Nanobody variants against a Chitinophagaceae nucleotidyltransferase domain-containing protein

The target was a nucleotidyltransferase domain-containing protein from Chitinophagaceae.

Target sequence: MKDQIHHTIKSMVNSFLPNAQVLLFGSRARGESTIDSDYDLLVITRETYAPRVKMNWESKIRKALVNELNLPFDVIIQSEKEVSQKKNLSGHIVYYAMKEAVEI

Starting nanobody, numbered sequentially along the chain: EVQLVESGGGVVQPGGSLRLSCAASGFTFSLSKMYWYRQAAGIERELIASIRTDGTIYYADSVKGRFTISRDNSENTMYLQMNSLRAEDTGLYYCVKKEALRGAIPGNYGVKHWGQGTLVTVSS

In silico complex, binder last:
Amino acid sequence: MKDQIHHTIKSMVNSFLPNAQVLLFGSRARGESTIDSDYDLLVITRETYAPRVKMNWESKIRKALVNELNLPFDVIIQSEKEVSQKKNLSGHIVYYAMKEAVEI
Amino acid sequence: EVQLVESGGGVVQPGGSLRLSCAASGFTFSLSKMYWYRQAAGIERELIASIRTDGTIYYADSVKGRFTISRDNSENTMYLQMNSLRAEDTGLYYCVKKEALRGAIPGNYGVKHWGQGTLVTVSS
Repeated sequence: MKDQIHHTIKSMVNSFLPNAQVLLFGSRARGESTIDSDYDLLVITRETYAPRVKMNWESKIRKALVNELNLPFDVIIQSEKEVSQKKNLSGHIVYYAMKEAVEI
Repeated sequence: EVQLVESGGGVVQPGGSLRLSCAASGFTFSLSKMYWYRQAAGIERELIASIRTDGTIYYADSVKGRFTISRDNSENTMYLQMNSLRAEDTGLYYCVKKEALRGAIPGNYGVKHWGQGTLVTVSS
């Protein structure tokens, strides 16, 4: 079941953003989740997008995932460059996400 | 400080309707994802609906088609319209805010803030 859900998440994200890496973080990555816990996703892209473009993709991907899986999702998009810059900055969610993230 | 105050609970017959409200303060409501949870006696809290500012809405299968979540950002209020109520819907209904992935205080992402709850009883 989890493998099927993760496979579907990966496949759907890549239908919008080919070659994007998808990481799971939050309570589901920590093994502290309930059946209804959010899927917190960090989507890592090769290219850096403007903030408005990222927000549009985040919304589209989130809506598609909720519609397909009927589960709650949160999605943030960061480029490889942005992750490299932010993973050591404790003021950014990337810092916290990268400490616990698991690739799916 | 985050404050969430639920209202609108009461006693109704099966098939009846209720509308719950959640008055929010102490945070930027218009930027926050909001949730309704419920808890029946002896059972774990159940997420029943959530709403984001971008229009993304989630419903649990147990309520889909019968309950409608909405928000009014000008009044800092979230609503839950409950129709076709069943005995199984009896429980304490909580308004919940989760610290967002963007704009969260470092270290606090994912932390939930709970209201006190409003009681819904569906009985014949």

Every effect reported here rests on a computed assessment of a predicted interface, so neither structures nor outcomes were measured.

1. The first mutant changed the binder's tyrosine 58 to phenylalanine in CDR2, where the ring lay against target Asn70, Leu71 and Pro72. It was predicted to be tolerated, with no real change, and the starting design remained the incumbent. Phenylalanine kept the same contacts, suggesting that the hydroxyl added little.

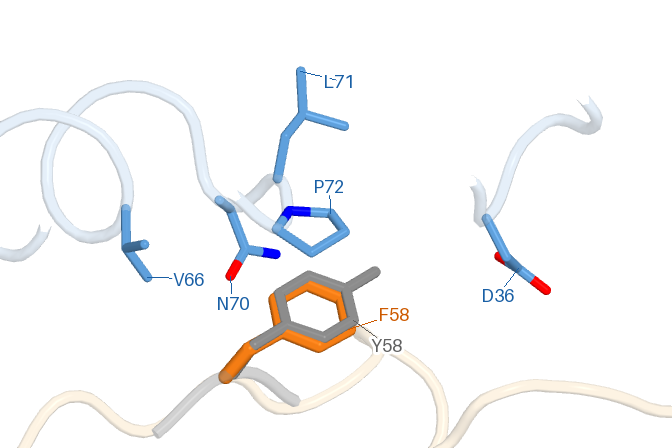
Tyrosine 58 (gray, old) to phenylalanine (orange, new), with target Asn70, Leu71 and Pro72 in blue. These views use one predicted model apiece and draw its polar contacts as dashes; some don't hold up in repeat predictions, and the text doesn't count them.

2. In CDR3, arginine 102 was mutated to glycine. The arginine had formed a salt bridge with target Glu58 and touched Ile76, close to the like charge of Lys54. The mutation was predicted to be damaging. No reliable binding arrangement emerged, so the loss of the salt bridge was only a possible cause.

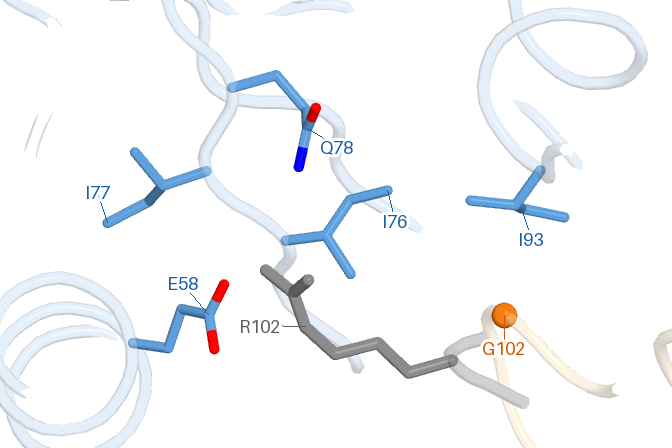
Arginine 102 to glycine, with target Glu58 and Ile76.

3. Threonine 56 to methionine altered a CDR2 residue resting on the target helix at Arg62 and Lys63. This was predicted to be damaging. The nanobody could not be placed with confidence; the longer side chain may have lacked room.

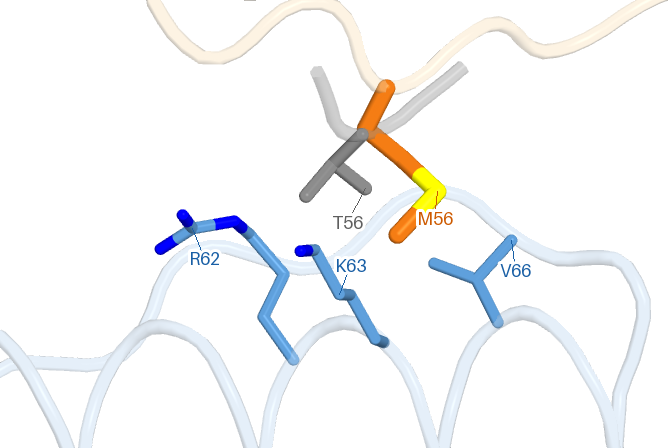
Threonine 56 to methionine, with target Arg62, Lys63 and Val66.

4. Lysine 98 to arginine changed a CDR3 residue that formed a salt bridge with target Asp38. Predicted to be strongly advantageous, this mutant became the incumbent. Arg98 lay against Asp38 and paired with Asp38, Asp40 and Asp74, although binder Pro106 lost contact with target Gly91. The broad guanidinium group probably spanned this acidic cluster better than lysine's amine could.

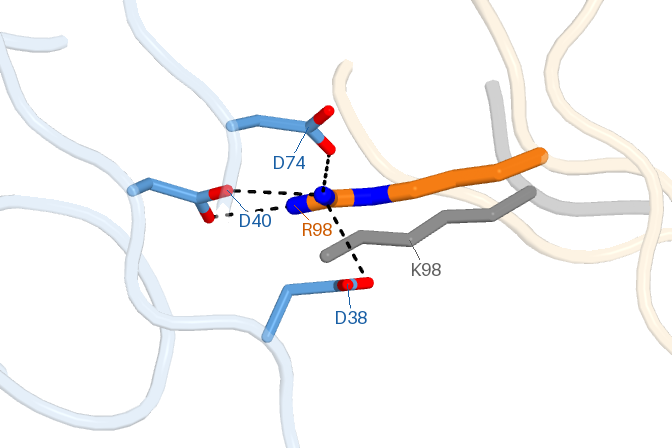
Lysine 98 to arginine, with target Asp38, Asp40 and Asp74.

5. With Arg98 in place, threonine 56, still against target Arg62 and Lys63, was mutated to isoleucine. The predicted effect was severely damaging. There was no dependable model of the complex. Isoleucine retains threonine's branching, so extra bulk or the missing hydroxyl may have been responsible.

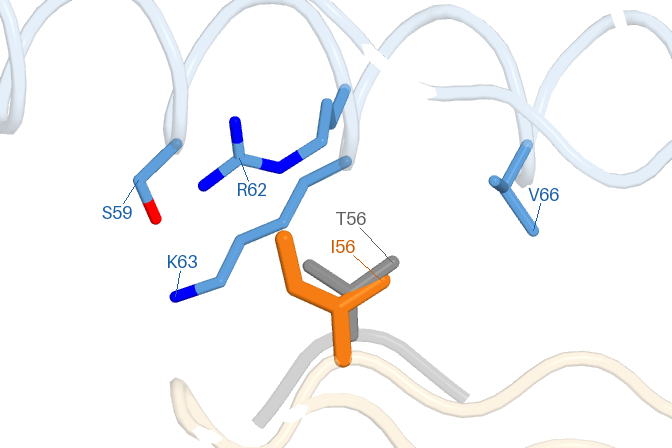
Threonine 56 to isoleucine, with target Ser59, Arg62, Lys63 and Val66.

6. Arginine 102 to glycine was tried on the Arg98 incumbent, where Arg102 paired with target Glu58 near Lys54. In this background it was also predicted to be damaging. Glycine only grazed target Ile93, and the likely costs were the lost charge pair and a looser loop.

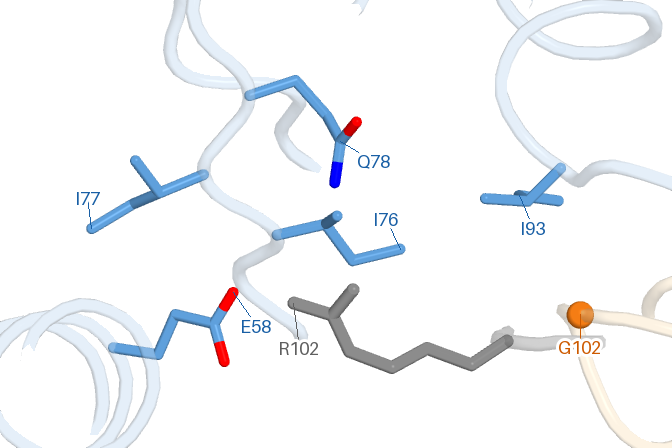
Arginine 102 to glycine, with target Glu58, Ile76 and Ile93.

7. Threonine 56 to tyrosine put an aromatic ring at the position touching target Arg62 and Lys63. The mutant was predicted to be severely damaging, and its placement was uncertain. Together with methionine and isoleucine, it suggested limited space beside this helix.

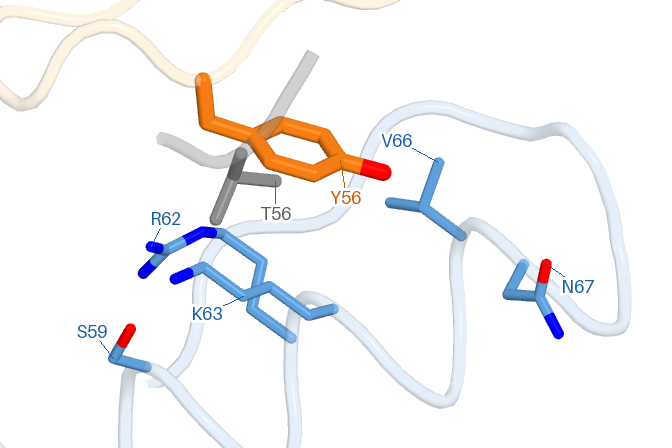
Threonine 56 to tyrosine, with target Arg62, Lys63, Val66 and Asn67.

8. Proline 106 to serine replaced a CDR3 residue lying against target Tyr96. The mutation was predicted to be advantageous and was carried forward. Serine hardly reached Tyr96, but binder Ile105 now settled against that ring. Removing proline's backbone constraint may have let the loop adjust.

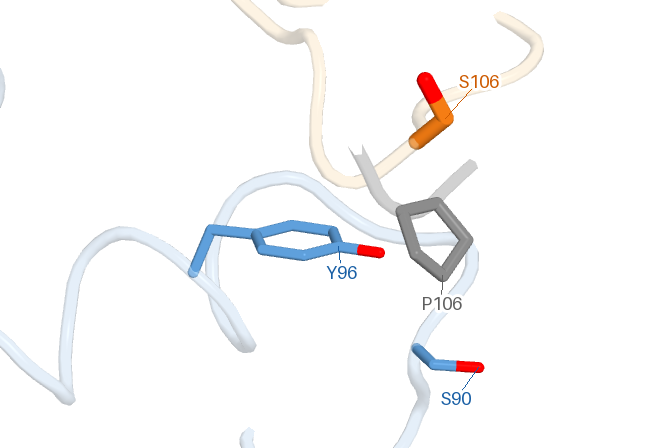
Proline 106 to serine, with target Ser90 and Tyr96.

9. Lysine 112, a CDR3 residue in marginal contact with target Asp38, was mutated to histidine. A severely damaging effect was predicted. Histidine made no lasting contact, and binder Arg98 no longer fitted closely against Asp38. These small shifts did not fully explain the effect, though positive charge near the acidic cluster may have mattered.

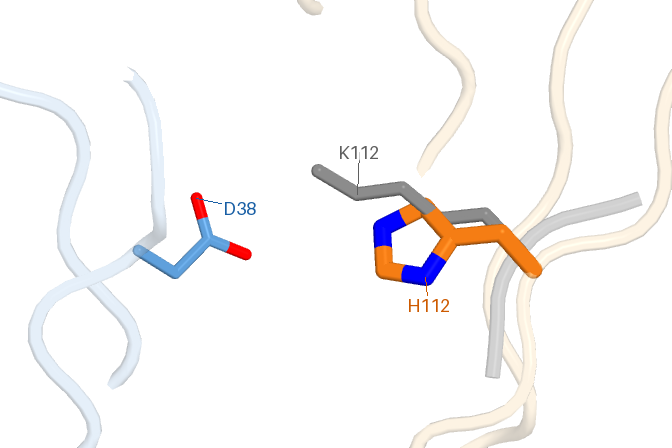
Lysine 112 to histidine, with target Asp38.

10. In CDR2, arginine 52 was mutated to histidine. The arginine had formed a salt bridge with target Asp74 while pressing against the positively charged Arg62. The change was predicted to be strongly advantageous, giving a new incumbent. His52 touched and hydrogen-bonded to both residues. Among other shifts, binder Thr56 gained target Val66, binder Leu101 traded target Ile76 for Phe25 and Asp40, and binder Lys33 lost its salt bridge to Asp74. A compact, mostly neutral ring probably relieved the repulsion from Arg62 while preserving polar contacts.

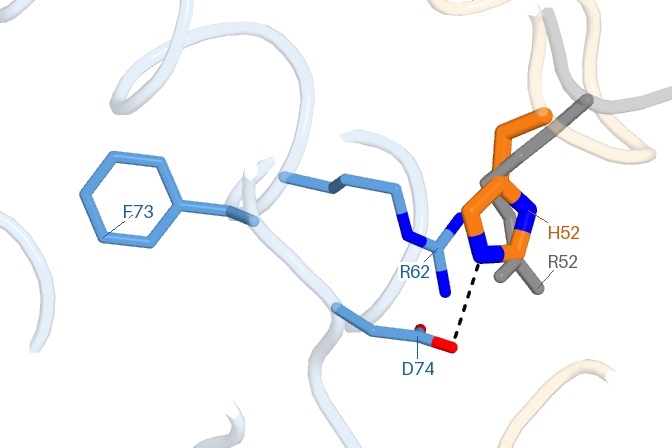
Arginine 52 to histidine, with target Arg62, Phe73 and Asp74.

11. Tyrosine 58 to lysine replaced the ring covering target Asn70, Leu71 and Pro72. It was predicted to be damaging. Lysine reached Val66, Asn70 and Leu71 but left Pro72, and binder Lys64 lost its hydrogen bond to Asn70. Since phenylalanine had been tolerated, this largely nonpolar patch seemed to prefer an aromatic ring.

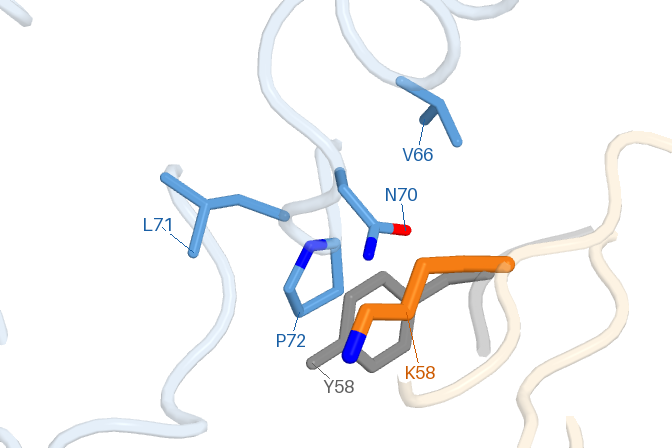
Tyrosine 58 to lysine, with target Val66, Asn70, Leu71 and Pro72.

12. Leucine 101 in CDR3 was mutated to lysine. The leucine had contacted target Phe25, Asp40 and Asp74, with a backbone hydrogen bond to Asp74. The prediction was that this would be severely damaging. Lysine touched Ile76 and formed a salt bridge with Asp74, but binder Arg98 lost its own bridge there, and binder His52 lost its hydrogen bond to target Arg62. The new charge probably competed with Arg98 while giving up nonpolar contact with Phe25.

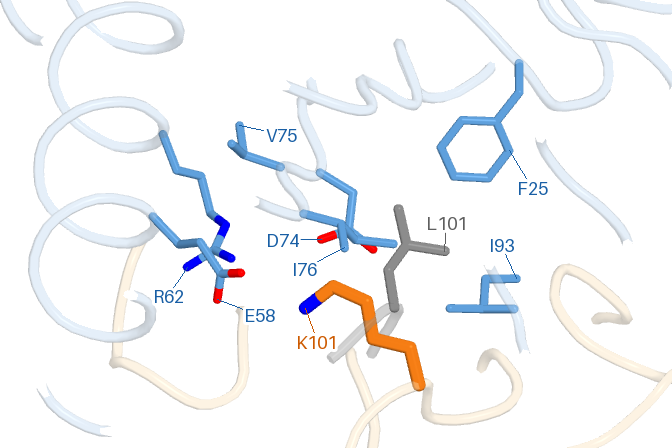
Leucine 101 to lysine, with target Phe25, Asp74 and Ile76.

13. Isoleucine 105 to histidine changed a CDR3 residue that only brushed target Gly91 in the incumbent. This mutation was predicted to be damaging. A hydrogen bond formed between the backbones of His105 and Gly91, but binder Leu101 lost its Phe25 contact and its bond to Asp74, and binder Arg102 left target Met55. Those losses along the loop apparently outweighed the gains.

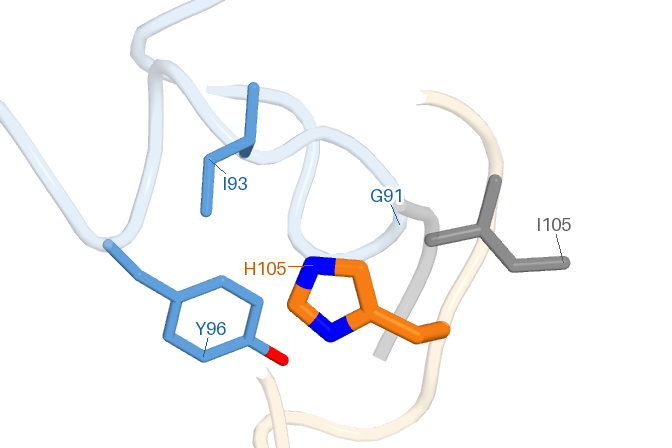
Isoleucine 105 to histidine, with target Gly91, Ile93 and Tyr96.

14. Leucine 101 to phenylalanine enlarged the side chain sitting against target Phe25, Asp40 and Asp74. The computed effect was damaging. The ring kept these partners and added Ile76 and Ile93, yet the backbone bond to Asp74 disappeared, as did the bond from binder His52 to target Arg62. Lysine had broken the same bonds, suggesting that leucine's shape suited the surrounding polar network.

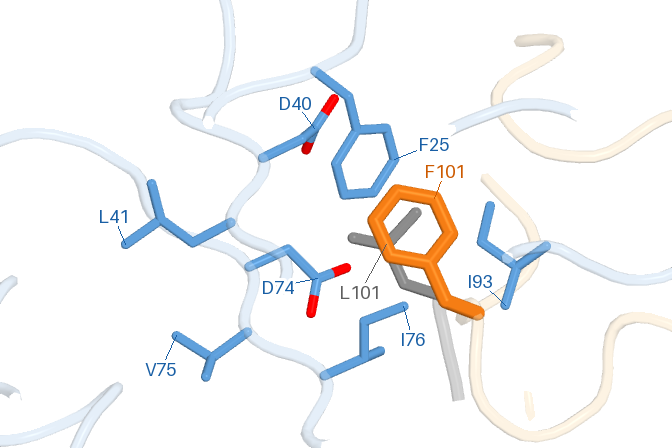
Leucine 101 to phenylalanine, with target Phe25, Asp40, Asp74, Ile76 and Ile93.

15. Arginine 102 was mutated to proline. In this incumbent the arginine paired with target Glu58 near Lys54, lay against Met55 and hydrogen-bonded to the Ile77 backbone. Proline was predicted to be severely damaging. It held no stable contact, and binder His52, Arg98 and Leu101 each lost some packing. Beyond removing arginine's interactions, the rigid ring may have distorted CDR3.

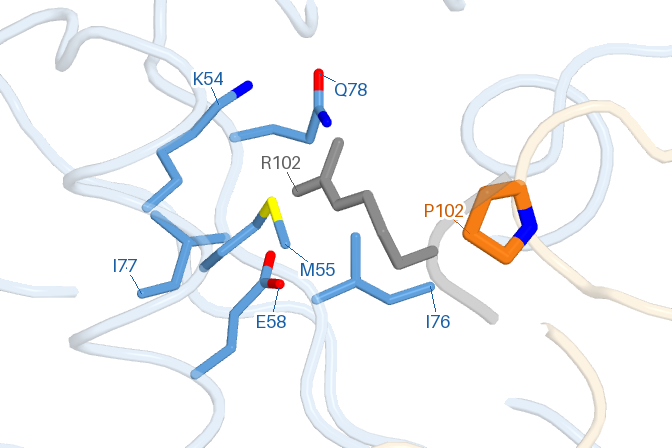
Arginine 102 to proline, with target Lys54, Met55, Glu58 and Ile77.

16. Tyrosine 35 to asparagine altered a CDR1 residue that touched and hydrogen-bonded to target Asp38. A damaging effect was predicted. Asparagine had no persistent target contact, and binder Arg98 lost its salt bridge to target Asp74. The shorter side chain probably could not reach Asp38, and the ring may also have helped position Arg98.

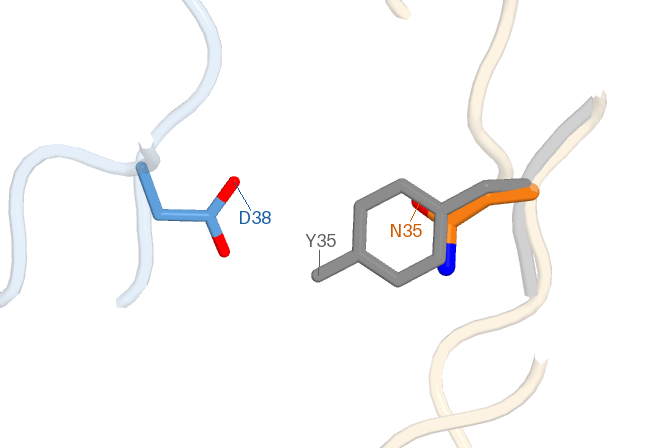
Tyrosine 35 to asparagine, with target Asp38.

17. Arginine 102 to tyrosine replaced the side chain engaging target Met55, Glu58 and the Ile77 backbone. The mutation was predicted to be damaging. Tyrosine hydrogen-bonded to Glu58 and rested on Glu58 and Ile76, while binder Leu101 shifted from target Phe25 and Asp40 to Ile76. As with glycine and proline, the salt bridge was gone, and a neutral hydrogen bond seemed an inadequate substitute.

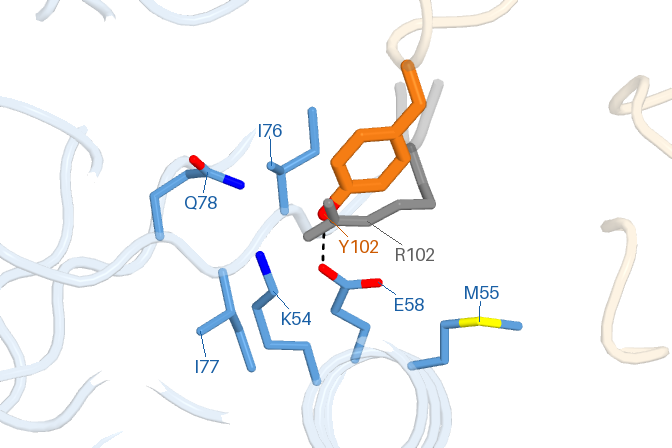
Arginine 102 to tyrosine, with target Met55, Glu58, Ile76 and Ile77.

The best design overall combined lysine 98 to arginine, proline 106 to serine and arginine 52 to histidine. Together these were predicted to be strongly advantageous over the start, and the interface was modelled with confidence.

Final sequence: EVQLVESGGGVVQPGGSLRLSCAASGFTFSLSKMYWYRQAAGIERELIASIHTDGTIYYADSVKGRFTISRDNSENTMYLQMNSLRAEDTGLYYCVKREALRGAISGNYGVKHWGQGTLVTVSS

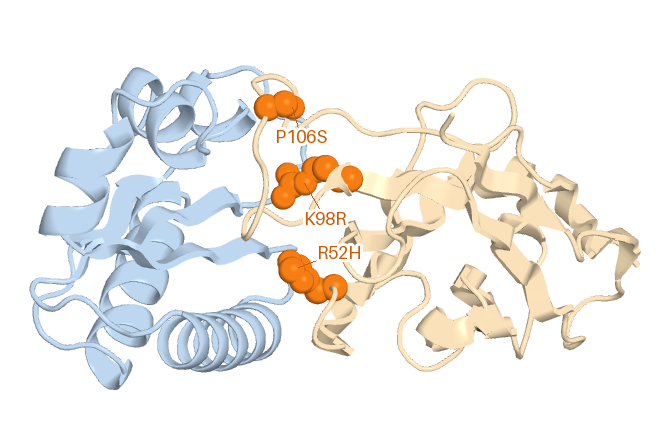
The final complex, with the target pale blue, the binder pale orange and the mutated side chains His52, Arg98 and Ser106 as orange spheres.

Against this target, the predictions favored arginine at binder position 98 to span target Asp38, Asp40 and Asp74, with binder Tyr35 and Lys112 retained nearby. Between target Arg62 and Asp74, they preferred histidine, a compact hydrogen-bonding residue, to arginine at position 52. Elsewhere on the binder they favored a small threonine at 56, an aromatic ring at 58, leucine at 101 and arginine at 102 to pair with target Glu58, along with isoleucine over histidine at 105 and serine over proline at 106. They disfavored bulk at 56, lysine at 58 or 101, a large ring at 101, and each neutral replacement tried at 102. Added contacts did not appear to help when they disturbed the network around target Asp74.